Mutations at the interface of a nanobody and a sugar transferase

A lysine, long and positively charged, stood in a loop between a helix and a strand of the target, undecaprenyl-phosphate 4-deoxy-4-formamido-L-arabinose transferase from Eubacteriales. These elements lay within the site approached by a nanobody of 115 residues.

The target sequence, possibly a single domain of the enzyme, was: MNITDVAIIIPCYNPDEKFINFLNDLTEAGYENIIVINDGSKKDTRHFFDEAVRKYKCDLVFHSINLGQGRAYKTGFNYYLSDACGGGV

The starting nanobody was: QVQLQESGGGLVQAGGSLRLSCAVSGISASTANFYWYRQAPGKQRELVAIIVTSGFILYADSAKGRFTISRDNTKNTVYLQMDNLKPEDTAVYYCNAYRRGRDYWGQGTQVTVSS

This is the structural model for those sequences.
């Protein structure tokens, strides 16, 4: 398994600038399959998720309310498995 | 092989509407993020709209309130509905799919809006 086959799952609640710095570090390290879980964040943090999708090409999955970091990891993992099983070539 | 085929462009009067289609083959449209870009002569390509695999949608400021991106998984097709068109919307429109670090591009479709 190489770095491009790895899914990075990021549970995210009310992100700040550190979130963007982390995405930049991941993409500079060559990770190309990043799934962000918006775990019920406040609306004024929306622009961080917009940037993740626009600039860093992330997938974005969201919860309508905060469900906690462990639940967000499960959501991201289930989402990745569904895509991997259903993806075409 | 993954292929994207845009259609639906053409000449339209200002205030009119067009619906662009991006027919997808080689992958299910549900498994990739889709982007509409446009490029006018002499200008840099600019983002218009995004729909990701989960259904989250993002519009550029120039498109908000006038354009609607959508996806029909049964037809394996992504759409850009463009309403209240202005001469400034004249450009070649490109469909782009991103999946696991790979970009796929269509050939583009010309939209020309006359005043």
């Amino acid at each position: 398994m190489n770095i491009t086959d790895v899914a990075i799952i990021i549970p995210c609640y009310n992100p700040d600038e550190k979130f963007i710095n982390f995405l930049n570090d991941l993409t500079e390290a060559g990770y190309e399959n990043i799934i962000v879980i918006n775990d019920g964040s406040k609306k004024d943090t929306r622009h961080f998720f917009d940037e993740a999708v626009r600039k860093y090409k992330c997938d974005l999955v969201f919860h309508s309310i905060n469900l906690g970091q462990g639940r967000a990891y499960k959501t991201g993992f289930n989402y990745y498995l569904s895509d991997a099983c259903g993806g075409g070539v | 092989q993954v292929q994207l085929q845009e259609s639906g462009g053409g000449l339209v009067q200002a205030g009119g509407s067009l619906r662009l289609s991006c027919a997808v083959s080689g992958i299910s449209a549900s498994t990739a993020n889709f982007y509409w870009y446009r490029q006018a002569p002499g200008k840099q390509r600019e983002l218009v709209a995004i729909i990701v695999t989960s259904g989250f949608i993002l519009y550029a400021d120039s498109a908000k309130g006038r354009f609607t991106i959508s996806r029909d998984n049964t037809k394996n097709t992504v759409y850009l509905q463009m309403d209240n068109l202005k001469p400034e919307d004249t450009a070649v429109y490109y469909c782009n799919a991103y999946r696991r670090g790979r970009d796929y591009w269509g050939q583009g479709t010309q939209v020309t809006v006359s005043s």

All structures and outcomes were computed by a predictive model rather than measured. Numbering ran sequentially along each chain, without an antibody scheme. Each candidate was made from, and compared with, the best design up to that point, called the working design.

The first candidate carried p.Asn33Ile in CDR1, where asparagine had hydrogen-bonded to the backbone of target Cys58. Against the starting sequence it was predicted to bind better, and it became the working design. Ile33 rested against target Asp59, while binder Thr31 and Tyr35 lost contacts with target Gly87 and Lys57. A nonpolar surface may have fitted here better than an amide.

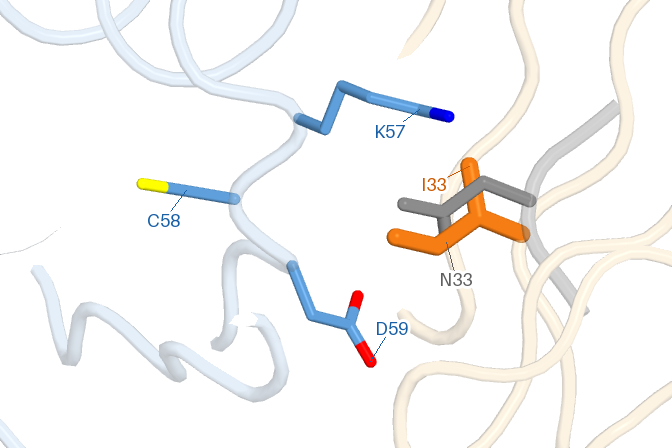
The mutation p.Asn33Ile beside target Lys57, Cys58 and Asp59, with the old side chain gray, the new one orange and target residues blue. Each close-up shows one of several predicted models, with close polar atoms joined by dashes; a bond that most other predictions lack is treated as absent in the text.

In p.Ser54Val/p.Tyr98Phe, two hydroxyl groups were removed. Ser54 in CDR2 had hydrogen-bonded to the backbone of target Leu60, and Tyr98 in CDR3 to that of Glu32 while touching Lys57. The predicted consequence was much poorer binding. The model could not place this binder reliably. Losing either bond might have been responsible.

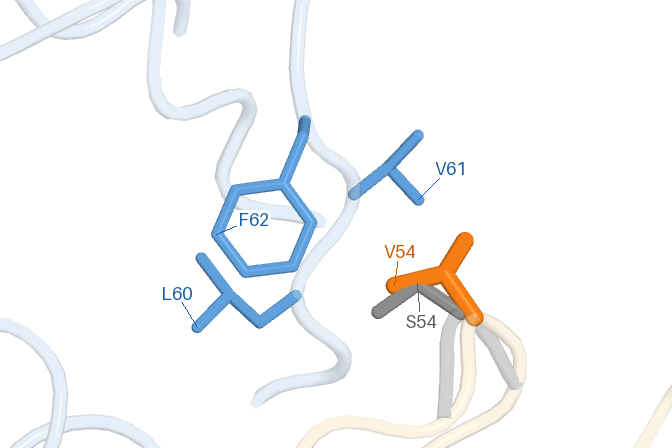
The mutation p.Ser54Val, overlaid on the earlier pose, near target Leu60, Val61 and Phe62.

The mutation p.Asp103Tyr replaced a CDR3 aspartate that formed a salt bridge with target Lys57. The resulting binder was expected to be far looser than the working design. No dependable arrangement emerged, perhaps because a bulky neutral ring left the lysine without its partner.

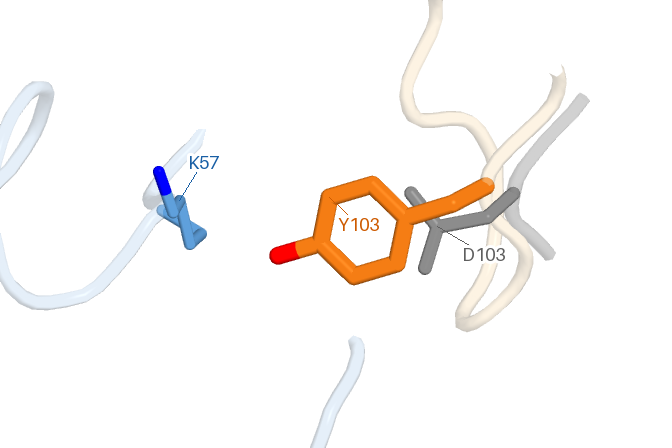
The mutation p.Asp103Tyr near target Lys57.

Next came p.Leu58Val/p.Gly101Ser. Leu58 in CDR2 had lain against target Asp50, Val53 and Arg54, while Gly101 in CDR3 only grazed Glu32 and Asn33. According to the prediction, this variant bound better, and both mutations were carried forward. Val58 kept Asp50 and Val53, and Ser101 touched Glu32 and hydrogen-bonded to the backbone of target Thr4. Binder Phe56 also reached target Phe49, and the backbone of binder Ile57 bonded to Arg46. Either the added hydroxyl or a closer seating of CDR2 could have helped.

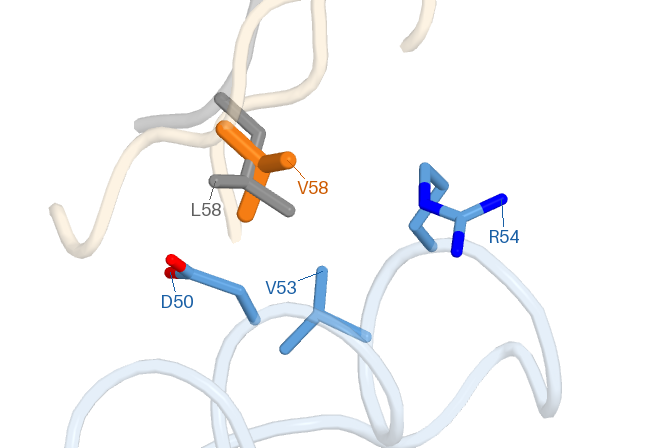
The mutation p.Leu58Val beside target Asp50, Val53 and Arg54.

With p.Val52Leu, a CDR2 side chain that sat against target Val53 and Leu60 was lengthened. The complex was predicted to be much looser, and its geometry was uncertain. The space between helix and strand was probably too small for leucine.

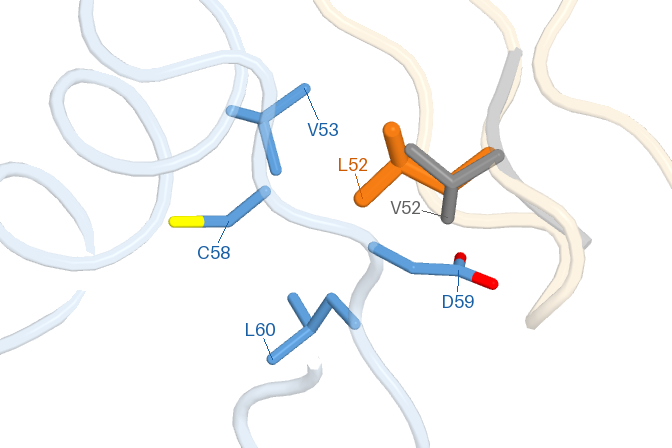
The mutation p.Val52Leu, overlaid on the earlier pose, near target Val53 and Leu60.

The pair p.Ser54Val/p.Tyr98Trp revisited the residues bonded to the backbone of target Leu60 and Glu32. It greatly impaired predicted binding. Val54 touched target Val61 and Phe62, and Trp98 touched Glu32 and Lys57, but neither hydrogen bond survived. Nonpolar contact apparently did not compensate, although the two mutations could not be judged separately.

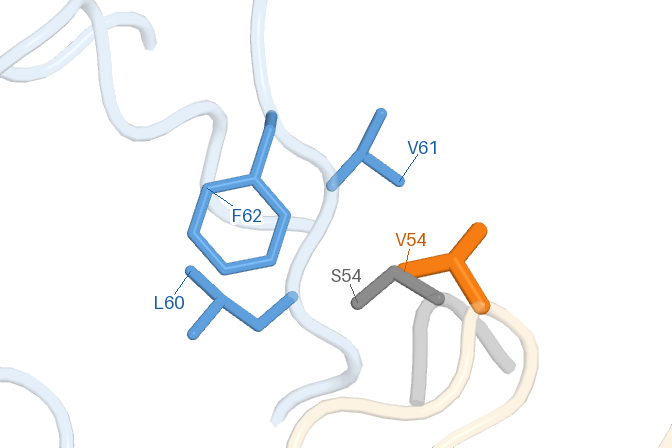
The mutation p.Ser54Val beside target Leu60, Val61 and Phe62.

In p.Tyr35Glu/p.Thr53Tyr, Tyr35 had been only marginally in contact with target Lys57, whereas Thr53 in CDR2 had held Asp59 through backbone and side-chain hydrogen bonds. Relative to the working design, the prediction was far worse. No trustworthy complex was obtained. A large ring at the closely engaged position 53 was a plausible cause, but the new glutamate could also have contributed.

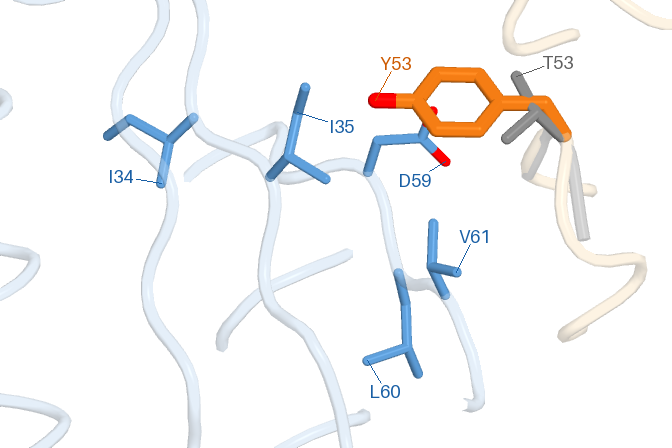
The mutation p.Thr53Tyr, overlaid on the earlier pose, near target Asp59, Leu60 and Val61.

The mutation p.Ile50Asn put an amide in CDR2 where isoleucine had leaned on target Val53 and Arg54. Its computed effect was to weaken binding. Asn50 scarcely reached either residue, suggesting that this face of the helix preferred a hydrocarbon partner.

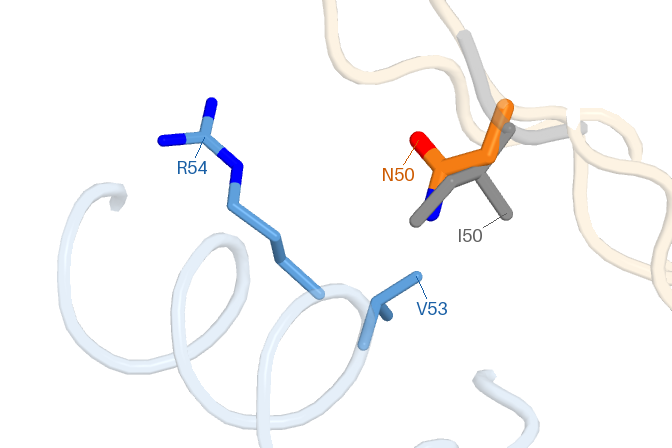
The mutation p.Ile50Asn beside target Val53 and Arg54.

With p.Phe56Trp, a larger ring replaced the CDR2 phenylalanine nestled among target Arg46, Phe49, Asp50, Val53, Leu60 and Phe62. The binder was predicted to be on par with the working design, and the mutation was not retained. Trp56 hydrogen-bonded to Asp50 but lost Val53, changes that may have offset each other.

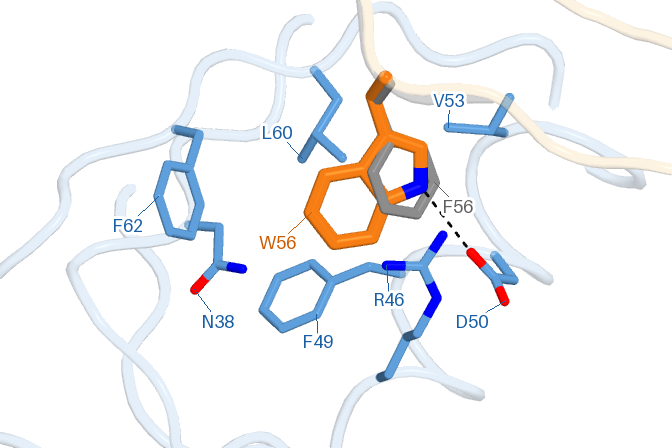
The mutation p.Phe56Trp among target Arg46, Phe49, Asp50, Val53, Leu60 and Phe62.

The candidate p.Phe56Val/p.Asp103Gly removed both that ring and the carboxylate paired with target Lys57. The model indicated that it bound worse. Val56 reached only Leu60 and Gly103 made no lasting contact, although binder Ser101 gained hydrogen bonds to target Asn33. The emptied pocket, the missing salt bridge or both could have accounted for the decline.

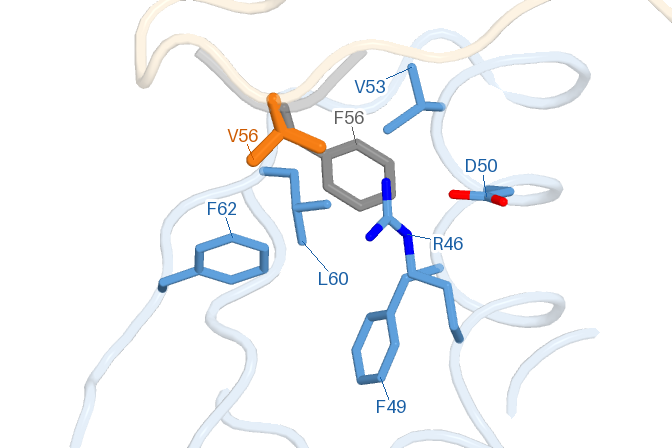
The mutation p.Phe56Val among target Arg46, Phe49, Asp50, Val53, Leu60 and Phe62.

The mutation p.Ile50Val shortened the side chain lying against target Val53 and Arg54. The modelled complex was about as tight as before, and isoleucine stayed. Val50 kept only Val53, which suggested that this hydrophobic contact mattered more than the reach to Arg54.

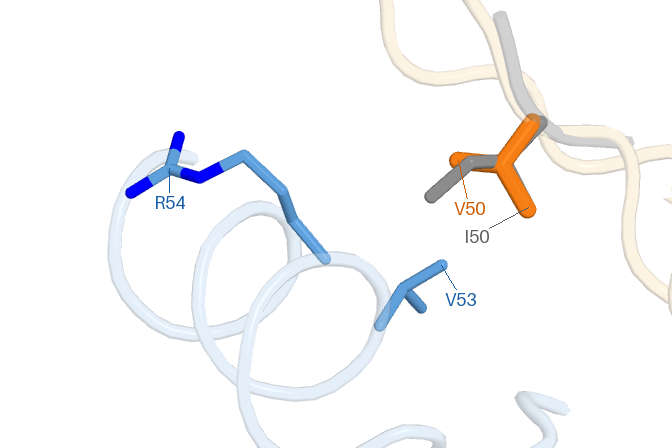
The mutation p.Ile50Val beside target Val53 and Arg54.

In p.Thr53Asn, the threonine bonded to target Asp59 gave way to another polar residue. This exchange severely impaired predicted binding. Yet Asn53 kept the bonds to Asp59 and added one to target Tyr79, while the backbone of binder Tyr59 bonded to Arg54. The contacts did not explain the result.

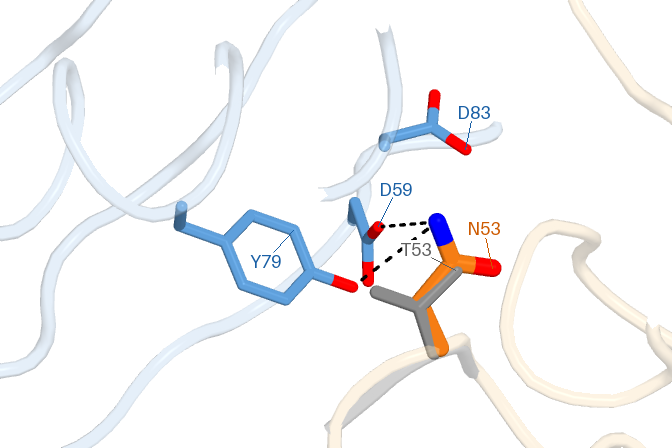
The mutation p.Thr53Asn near target Asp59, Tyr79 and Asp83, with the old binder overlaid on the new pose.

The same exchange at the partner of Asp59 recurred in p.Thr53Asn/p.Ile57Tyr, alongside a CDR2 residue whose backbone bonded to target Arg46. Compared with the working design, predicted binding was far worse. Tyr57 preserved that bond, while Asn53 bonded to Tyr79 and merely touched Asp59. Since the asparagine alone had been very costly, little could be inferred about the tyrosine.

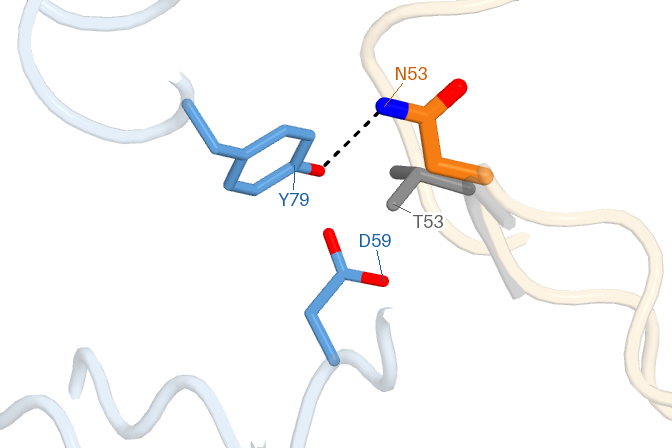
The mutation p.Thr53Asn near target Asp59 and Tyr79, with the old binder overlaid on the new pose.

The mutation p.Phe56Tyr added a hydroxyl to the ring seated between the target helix and Leu60 and Phe62. The computed consequence was improved binding, and this became the working design. Tyr56 hydrogen-bonded to Arg46 and Asp50 while still lying against Arg46, Leu60 and Phe62. Contacts with Phe49 and Val53 disappeared, as did the backbone bond from binder Ile57. Tyrosine seemed to suit a pocket with a hydrophobic floor and a charged rim.

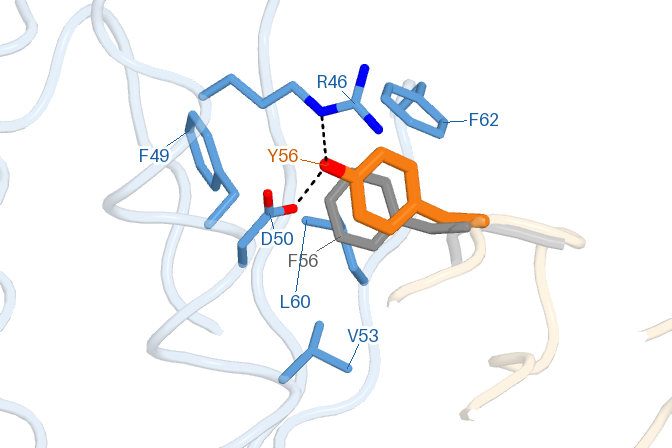
The mutation p.Phe56Tyr among target Arg46, Asp50, Leu60 and Phe62.

With p.Val52Ile, the valine against target Val53 and Leu60 gained a carbon but kept its branching near the backbone. The binder was expected to be far looser. As with leucine, the model found no convincing placement, which pointed to size as the likely constraint.

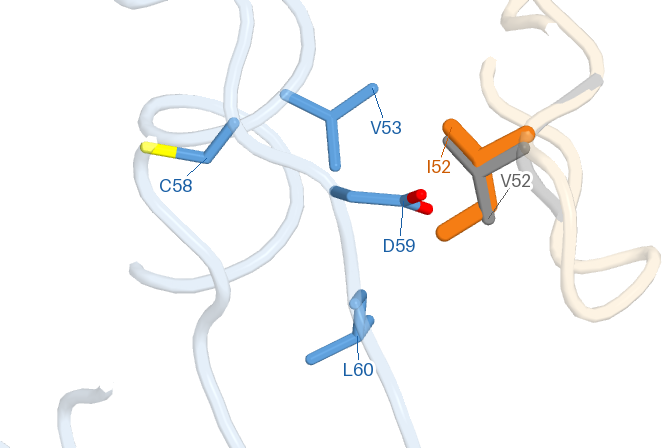
The mutation p.Val52Ile near target Val53, Cys58, Asp59 and Leu60.

The candidate p.Tyr56His replaced the ring bonded to target Arg46 and Asp50. By the prediction, it bound less well than the working design. His56 retained the Asp50 bond and touched Leu60 and Phe62, but lost Arg46. The smaller ring probably could not span the rim.

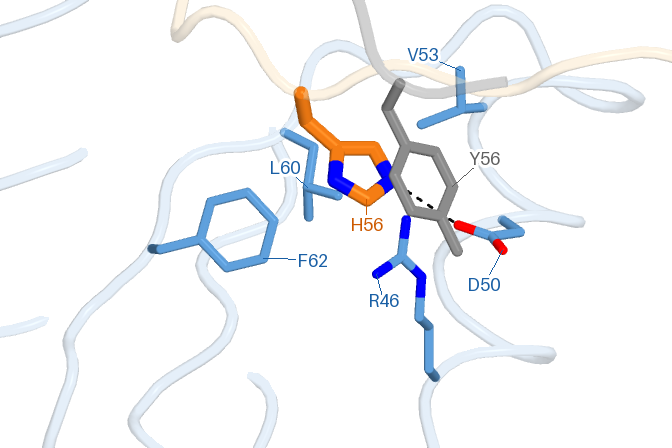
The mutation p.Tyr56His among target Arg46, Asp50, Leu60 and Phe62.

The mutation p.Arg100Gly removed a CDR3 side chain that had paired with target Asp83 at the start but no longer had a stable partner. The complex was predicted to be about as tight as before, and arginine was kept. Gly100 only brushed target Thr4, consistent with a peripheral position.

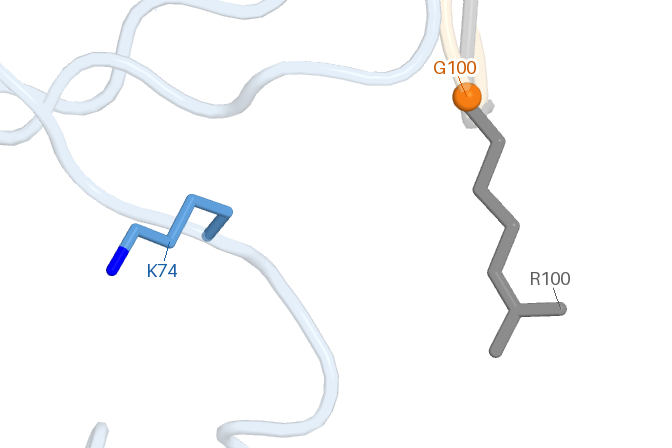
The mutation p.Arg100Gly, shown with target Lys74.

In p.Ile50Tyr, an aromatic ring took the place of the isoleucine against target Val53 and Arg54. This sharply reduced predicted binding. The binder could not be positioned with confidence, presumably because the ring crowded the helix.

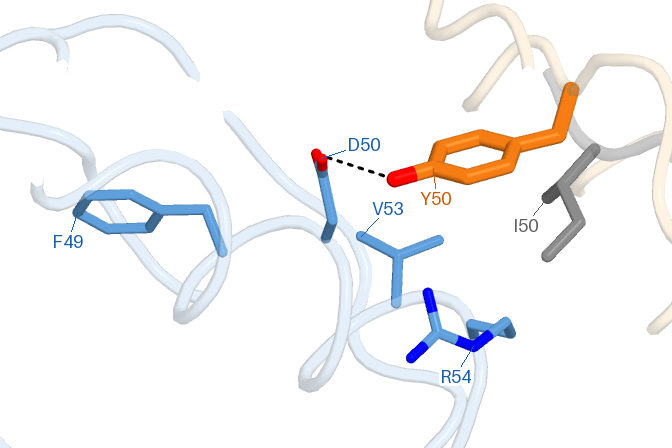
The mutation p.Ile50Tyr near target Phe49, Asp50, Val53 and Arg54.

The mutation p.Tyr98Lys replaced the tyrosine that bonded to the backbone of target Glu32 and lay against Lys57. Against the working design, the prediction was better, and the mutation was adopted. Lys98 hydrogen-bonded to the backbone of both Glu32 and Lys57. Binder Tyr37, in the framework, gained a bond to Lys57 and Ser101 settled against Thr4, while the Asp103 salt bridge was lost. A flexible amine seemed well suited to exposed backbone carbonyls, and the salt bridge appeared dispensable in this arrangement.

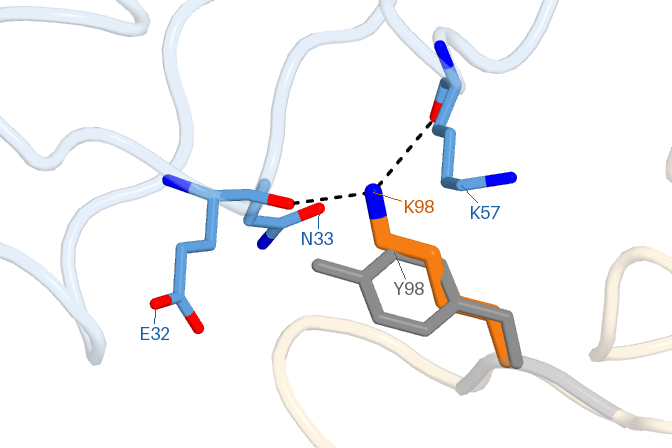
The mutation p.Tyr98Lys beside target Glu32, Asn33 and Lys57.

The best design overall was therefore p.Asn33Ile/p.Phe56Tyr/p.Leu58Val/p.Tyr98Lys/p.Gly101Ser, which had a confidently modelled interface and was predicted to bind far better than the starting nanobody.

Its sequence was: QVQLQESGGGLVQAGGSLRLSCAVSGISASTAIFYWYRQAPGKQRELVAIIVTSGYIVYADSAKGRFTISRDNTKNTVYLQMDNLKPEDTAVYYCNAKRRSRDYWGQGTQVTVSS

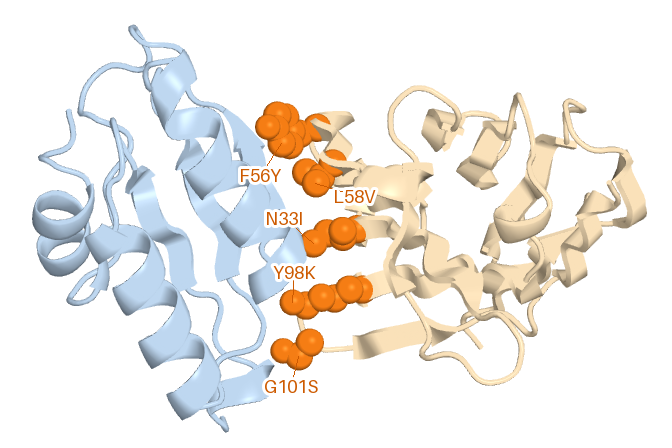
The whole final complex, with the target pale blue, the binder pale orange and the side chains that differed from the start as orange spheres.

Taken together, the predictions favored an interface carried by CDR2. Binder position 50 called for a compact hydrophobic residue, isoleucine or valine, against target Val53, and position 52 for valine between Val53 and Leu60. Threonine was preferred at 53, facing Asp59. Serine at 54 bonded to the Leu60 backbone, though its replacement was never tested alone. Position 56 did best with tyrosine, which covered Leu60 and Phe62 while bonding to Arg46 and Asp50.

Around this core, the predictions favored isoleucine at 33 against target Asp59 and lysine at 98 toward the backbone of Glu32 and Lys57. Val58 and Ser101 were supported only as a pair, and position 100 mattered little. The changes to avoid were enlargement at 52, an amide or a large ring at 50, asparagine at 53, a smaller side chain at 56 and, at least while it paired with target Lys57, replacement of Asp103 by tyrosine.